User: The target is an AraC family transcriptional regulator from Flavobacterium.

Target sequence: MFLRTEIFPRTILAGNSIKMSFADNRSFELWSGFMPKRKKLANVRRNDLFSLQTYPKGFDFSDATREFTKWAGAAVNPEAEIPEDFKSIEIPEGKYAVFLHVGSGQTAAITFGHIFNHWLPNSGFELDDRPHFEILGAKYKNNDPDSEEEIFIPIR

Starting minibinder: NYFPRIQKQVERRLKLLKEFEDEEDDDDDDDDDDDDDDEYDDEIPILREAVKDVVKQFEIFIFYYRQ

The two are predicted to dock like this:
């Protein structure tokens, strides 16, 4: 469900990253490495977790073997020192279309189909070359059909 | 036809995620666990992330294919 457009401020994300593909999705490995150590992060700006993806320029979404980078992390204050076990990435300031996603993998198809096959084509915006991310906030619930999260799609 | 391959990947990943979820993952012993349990709601959010990745990339592919 479309919620709003928003200028998301420049944000530093601290966490882990991993290279993966459609054919070899490594999200379990990524999150399994991050969640146990996330409590070591000091100076966190918000309690929400970020699931973020960066796609190389010219990424071919039809090729399941193409690598992209996924991050699991938390937003930290800009001047925070990042512990050695973490890496960081900047989310540049920019405009996003924000959507609510509720529920399971079945509703994921409905959500992303609406975003990319209905909303974006009719919006007058174009997909921008910035990170994609989802914010797992207070209403995120693992394995729960009532789970809620916000999907941020970079637009220009 | 590229769509059937992506759909099989989604189905395969969903099956793996469901098995992980059902297994509870530690056939190790059972019972004797202490259960300060509820910190276990820090379950790793992998079960939905992998599915969402695959579905999202498929829908972005369709978006670009139709342009």
């Amino acid at each position: 469900m479309f919620l709003r457009t928003e200028i998301f401020p420049r944000t530093i994300l601290a966490g882990n990253s991993i290279k993966m593909s459609f054919a070899d999705n490594r999200s379990f490995e990524l999150w399994s490495g991050f969640m146990p150590k996330r409590k070591k992060l000091a100076n966190v700006r918000r309690n929400d977790l970020f699931s973020l993806q960066t796609y190389p320029k010219g990424f071919d979404f039809s090729d399941a073997t193409r690598e992209f980078t996924k991050w699991a992390g938390a937003a930290v204050n800009p001047e925070a020192e990042i512990p050695e076990d973490f890496k960081s990435i900047e989310i540049p300031e920019g405009k996003y279309a924000v959507f609510l996603h509720v529920g399971s993998g079945q509703t994921a198809a409905i959500t992303f189909g609406h975003i990319f096959n209905h909303w974006l084509p009719n919006s007058g915006f174009e997909l921008d070359d910035r990170p994609h991310f989802e914010i797992l906030g207070a209403k995120y619930k693992n394995n729960d059909p009532d789970s809620e999260e916000e999907i941020f799609i970079p637009i220009r | 036809n590229y769509f059937p391959r992506i759909q099989k990947q989604v189905e395969r990943r969903l099956k793996l995620l469901k098995e992980f979820e059902d297994e509870e993952d530690d056939d190790d012993d059972d019972d004797d666990d202490d259960d300060d349990d509820d910190e276990y709601d820090d379950e790793i959010p992998i079960l939905r992330e992998a599915v969402k990745d695959v579905v999202k990339q498929f829908e972005i592919f369709i978006f670009y294919y139709r342009q």

Expert: All structures and binding outcomes here are computed, not measured.

User: The first step changes binder E to Q at position 49 and Y to F at position 64. E49 touches target W31, S51 and K70, near E134 and E149; Y64 touches target F61 and L127. Does this favor binding?

Expert: The predictions favor it, and this becomes the working design. The pose shifts: Q49 meets target W31 and L136, and F64 adds target S62. Removing a negative charge near two glutamates may help, though neither change is isolated.

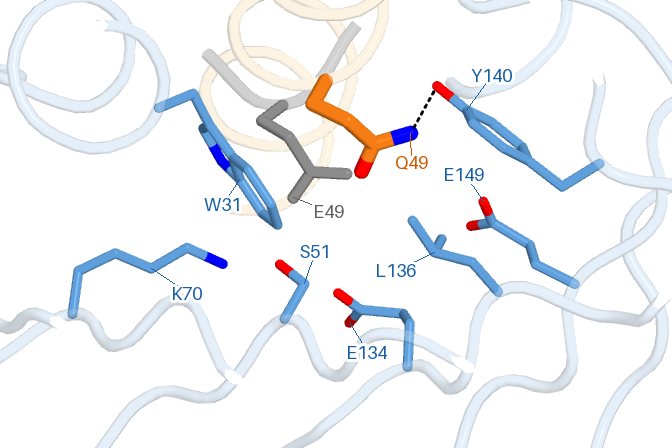
E to Q at position 49 (old gray, new orange), with target W31, K70 and E134 in blue. Throughout, dashed lines are the polar contacts of just the one model drawn; the discussion ignores those that don't recur across predictions.

User: Next come R to W at position 48 and Y to F at position 65, which graze the target's Y140–D144 loop and S62, respectively. Is binding kept, gained or lost?

Expert: Likely lost, by a wide margin. No reliable pose emerges; tryptophan may be too bulky beside that loop.

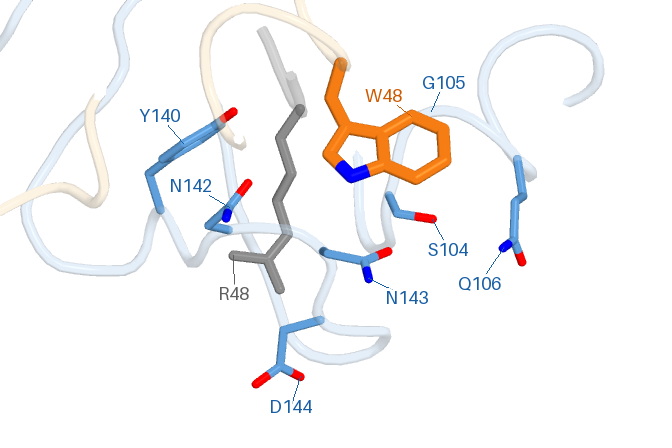
R to W at position 48, with target Y140 and N143.

User: Is D to Q at position 42 with P to F at position 45 bad news? D42 touches target M35 and R38; P45 touches target N142.

Expert: No, predicted binding rises, and both carry forward. Q42 hydrogen-bonds to target R38, while F45 nestles against target W31, M35, L49, L136 and Y140. Filling that hydrophobic patch probably contributes.

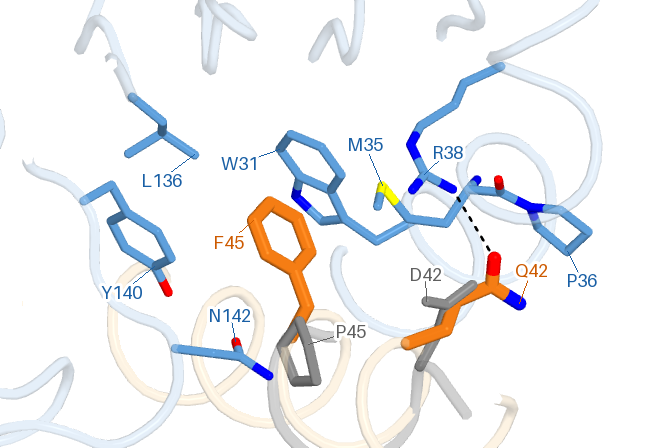
P to F at position 45 and D to Q at position 42, with target W31, M35 and R38.

User: Predict how affinity shifts with F to Q at position 61 and F to L at position 63. The first ring touches target F22, S62 and A64; the second, target F116, N117 and P121.

Expert: Likely sharply downward, with no dependable pose. This end of the helix may need its aromatic packing.

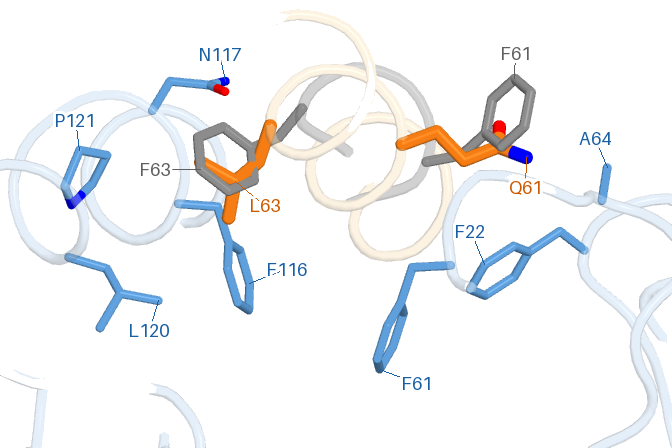
F to Q at position 61 and F to L at position 63, with target F22 and F116.

User: R13 brushes target N25 and F28; L14 touches target Q106. Do R to K at position 13 and L to A at position 14 favor or disfavor binding?

Expert: Neither, the predictions suggest, so the working design stays. K13 grazes target F28 and A14 still reaches Q106, so little seems lost.

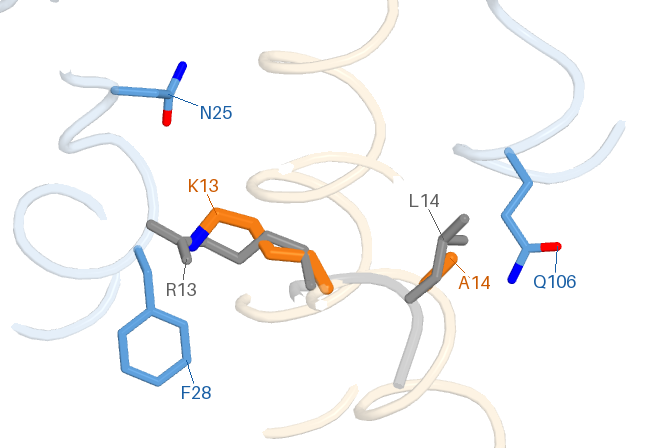
L to A at position 14 and R to K at position 13, with target F28 and Q106.

User: What about D to G at position 36 and K to R at position 52? D36 has no stable contact; K52 forms salt bridges with target E134 and E149.

Expert: Binding likely weakens. G36 stays unengaged, and R52 keeps only the E149 bridge. Lysine may fit better between the two acids.

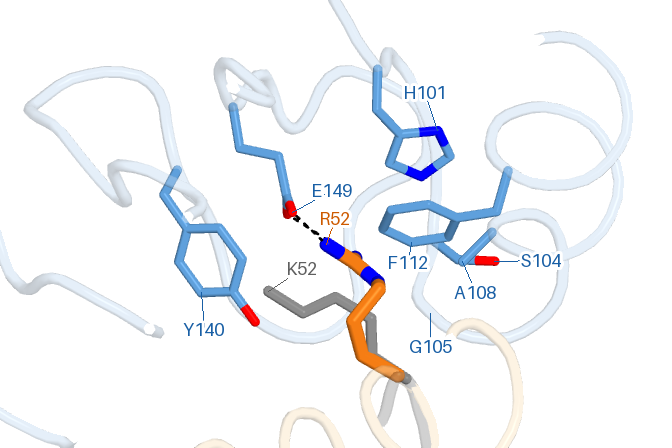
K to R at position 52, with target F112 and E149.

User: V55 touches target A108 and A109; K56 engages target Q53, F112 and E134. Is V to L at position 55 with K to M at position 56 bad news?

Expert: No, it is predicted neutral, and neither is adopted. L55 meets target Q106, and M56 retains only F112. The contacts don't explain why losing the E134 salt bridge costs so little.

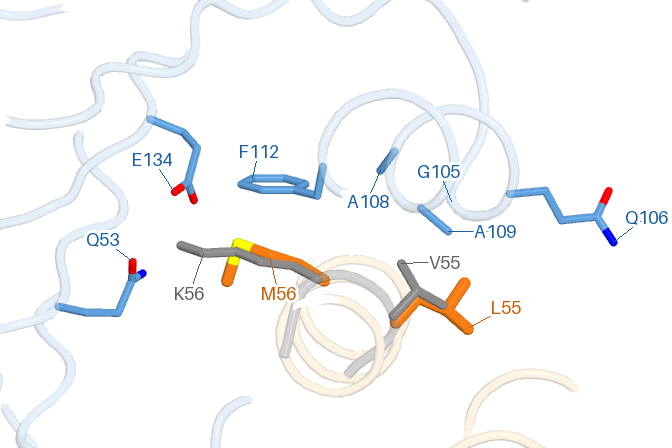
K to M at position 56 and V to L at position 55, with target Q106, F112 and E134.

User: Predict the shift for R to L at position 5, I to A at position 46 and E to I at position 59. R5 touches target A23; I46, target F28, W31, S32 and M35; E59, target A109, F112 and G113.

Expert: Affinity is likely unchanged, and the working design stands. L5 disengages, A46 loses target M35 and I59 loses G113. New hydrogen bonds elsewhere may compensate.

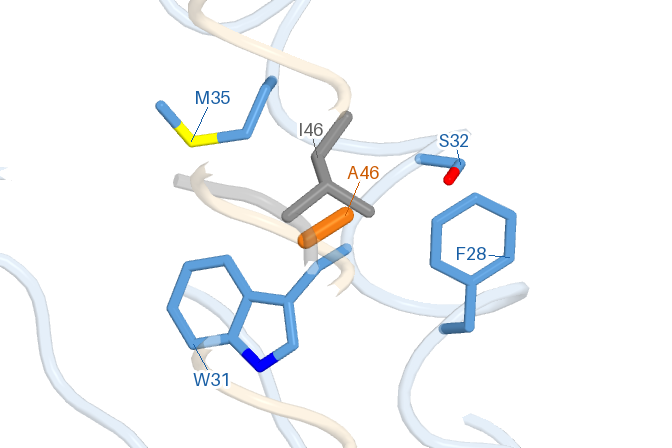
I to A at position 46, with target F28, W31 and M35.

User: Do Q to N at position 9, I to T at position 44 and Y to L at position 65 favor binding? Q9 hydrogen-bonds to the target backbone at F22 and N25; I44 touches target N142, and Y65 grazes target S62.

Expert: Predicted binding hardly moves, so none is kept. N9 loses contact while the others keep their partners, suggesting those hydrogen bonds are dispensable.

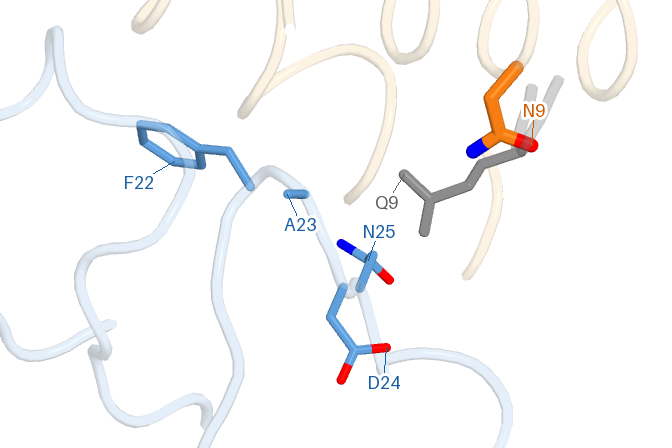
Q to N at position 9, with target F22 and N25.

User: I6 touches target F22; F64 touches target F61, S62, F116 and L127. Does binding hold with I to K at position 6 and F to M at position 64?

Expert: A large loss is expected, with no trustworthy pose. Adding charge beside target F22 or removing a ring from the aromatic cluster could be responsible.

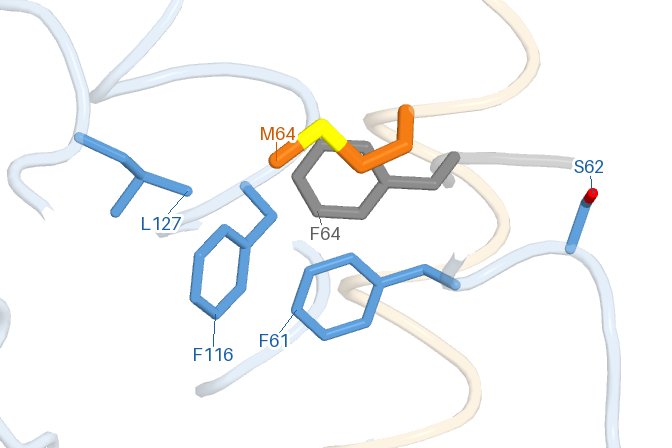
F to M at position 64, with target F61, F116 and L127.

User: Are Q to N at position 9, K to P at position 52 and K to Y at position 56 bad news? Q9 bonds to target backbone, and both lysines pair with target E134.

Expert: Yes, predicted binding suffers badly, and the pose is uncertain. Proline probably disrupts the helix, and two positive charges disappear.

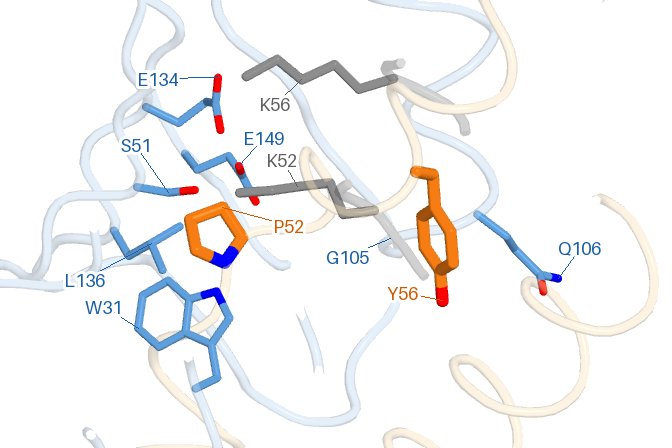
K to P at position 52 and K to Y at position 56, overlaid on the earlier pose, with target E134 and E149.

User: Which way does affinity go with L to E at position 14 and A to I at position 50? They currently touch target Q106 and F28, respectively.

Expert: Likely downward. Both contacts persist and I50 adds target S27, but binder Q9 loses its hydrogen bonds. Isoleucine may crowd a tight spot.

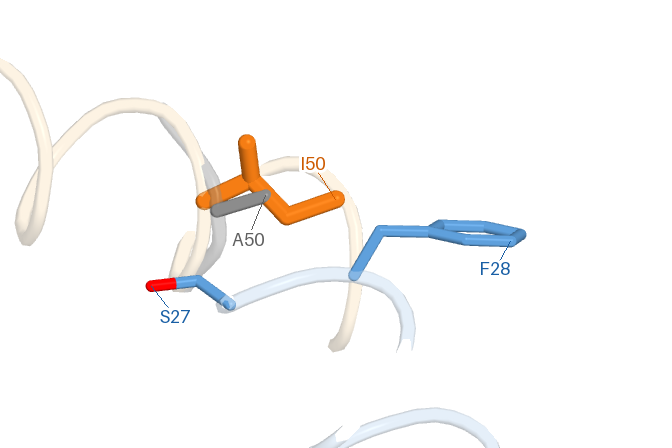
A to I at position 50, with target S27 and F28.

User: Do R to Y at position 5, Q to P at position 49 and Y to M at position 65 favor binding? R5 touches target A23; Q49, target W31, L136 and Y140; Y65 grazes target S62.

Expert: The predictions strongly disfavor them and settle on no clear pose. A proline within the binding helix is the likeliest cause.

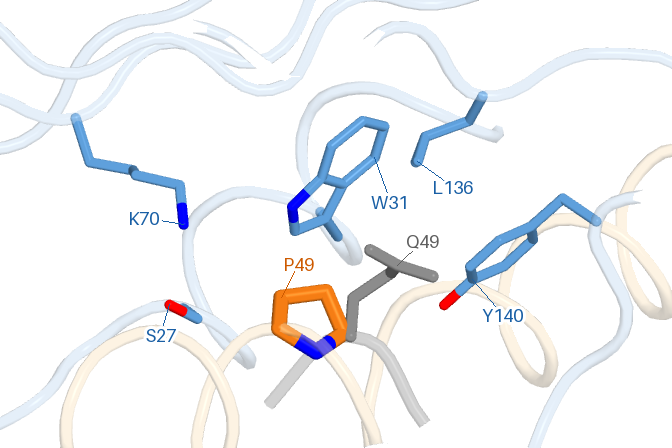
Q to P at position 49, with target W31 and Y140.

User: Y2 touches target A23, A64 and T65; E59 lies against target A109, F112 and G113. How do Y to W at position 2 and E to D at position 59 fare?

Expert: They likely lose binding. W2 keeps its partners; D59 hydrogen-bonds to target G113 but loses A109. Aspartate may be too short and polar here.

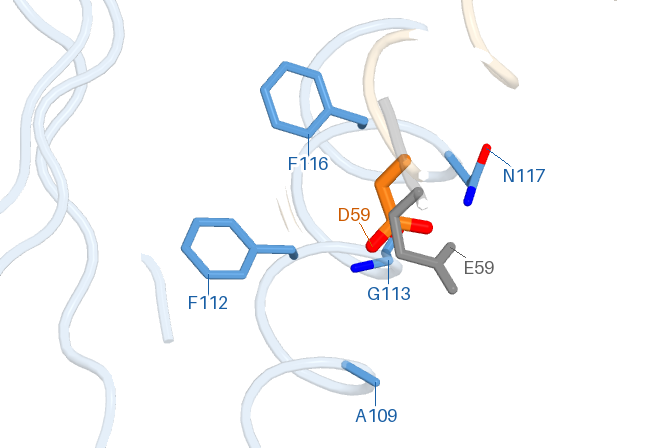
E to D at position 59, with target A109, F112 and G113.

User: Are Q to D at position 42, I to F at position 46 and V to L at position 55 bad news? Q42 touches target M35, P36 and R38; I46, the target's F28–M35 helix; V55, target A108 and A109.

Expert: Yes, modelled binding suffers. D42 disengages, F46 gains no partners, and L55 trades target A108 for Q106. Lost glutamine contacts or crowding by the ring could explain it.

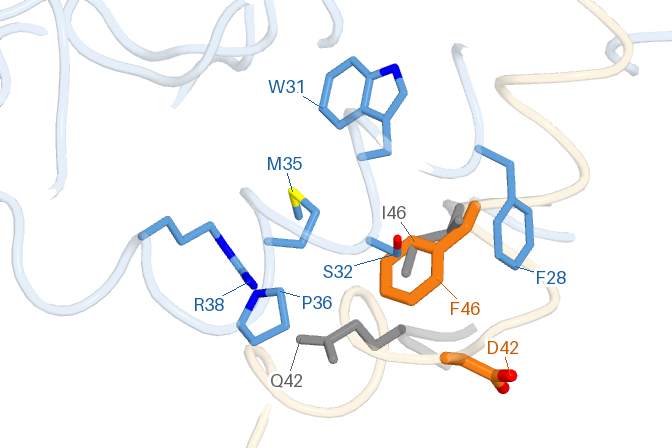
I to F at position 46 and Q to D at position 42, with target W31, M35 and R38.

User: Predict the shift for I to L at position 44, R to L at position 48 and K to R at position 56. The first two touch target N142; K56 engages target Q53, F112 and E134, near target K70.

Expert: Likely sharply upward, and all three join the working design. Both leucines rest on target N142, with L48 adding N143. R56 keeps lysine's partners without the close approach to target K70. Better loop packing and less repulsion may both contribute.

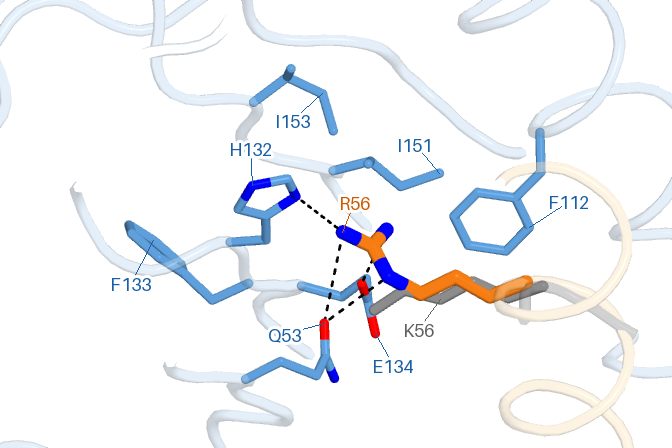
K to R at position 56, with target Q53, F112 and E134.

User: Do I to A at position 46 and F to Y at position 63 favor binding? I46 touches target F28, W31, S32 and M35; F63, target F116 and P121.

Expert: They are predicted to disfavor it. A46 loses target S32 and M35, while Y63 keeps its partners. The same alanine appears in an earlier neutral step, so the hydroxyl may suit this nonpolar patch poorly.

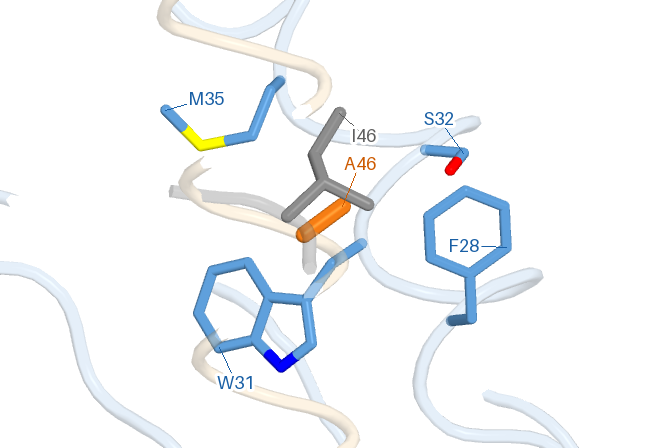
I to A at position 46, with target S32 and M35.

User: R56 pairs with target E134, and F63 touches target F116 and P121. Is binding kept with R to Y at position 56 and F to L at position 63?

Expert: It likely falls. Y56 adds target F116, H132 and I153 but loses the salt bridge, and L63 loses target P121. The extra packing apparently cannot compensate.

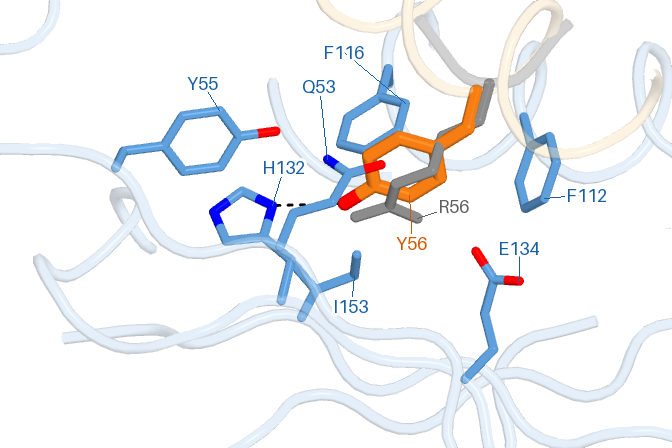
R to Y at position 56, with target H132 and E134.

User: Is E to I at position 59 with I to M at position 60 bad news? E59 touches target F112 and G113; I60, target F22, F61 and F116.

Expert: No, it is predicted neutral, and neither is kept. I59 meets target A109 and F112; M60 retains target F61 and F116. Hydrophobic coverage probably stays similar.

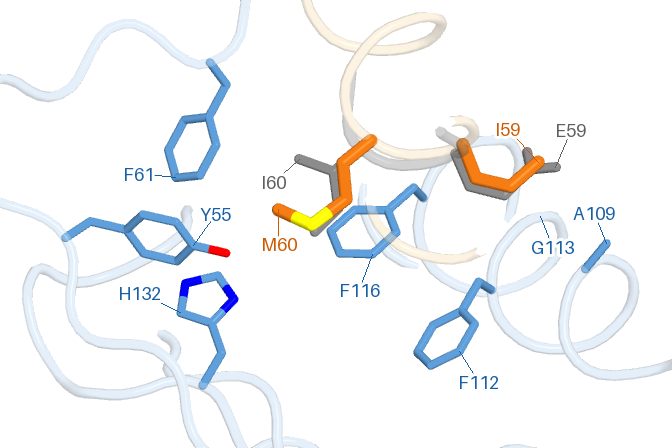
I to M at position 60 and E to I at position 59, with target F61, F112 and F116.

User: Which design is best overall?

Expert: The working design, carrying Q42, L44, F45, L48, Q49, R56 and F64, is predicted to bind far better than the start.

Final sequence: NYFPRIQKQVERRLKLLKEFEDEEDDDDDDDDDDDDDDEYDQELFILLQAVKDVVRQFEIFIFFYRQ

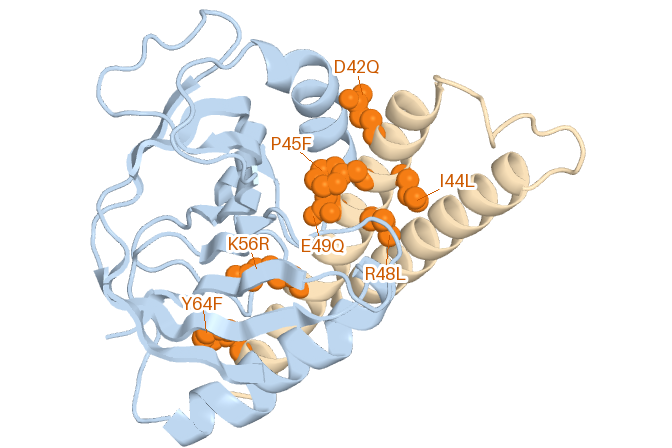
The final complex, target pale blue and binder pale orange, with changed side chains as orange spheres.

User: What does this target want from a binder?

Expert: The predictions favor an unbroken second helix with hydrophobic ends and a polar middle, though changes made together leave individual credit uncertain.

At one end, aromatic F45 and branched I46 cover target W31 and M35, Q42 reaches target R38, and leucines at 44 and 48 meet the target's N142 loop. In the middle, the predictions favor neutral Q49, small A50, and positive K52 and R56 facing the target's E134/E149 patch, while D53 pairs with target K70. At the other end, they favor a hydrophobic residue at 60 and phenylalanines at 61, 63 and 64 against target F22, F61 and F116.

They argue against proline at 49 or 52, bulky replacements at 46, 48 or 50, aspartate at 59, and giving up those phenylalanines.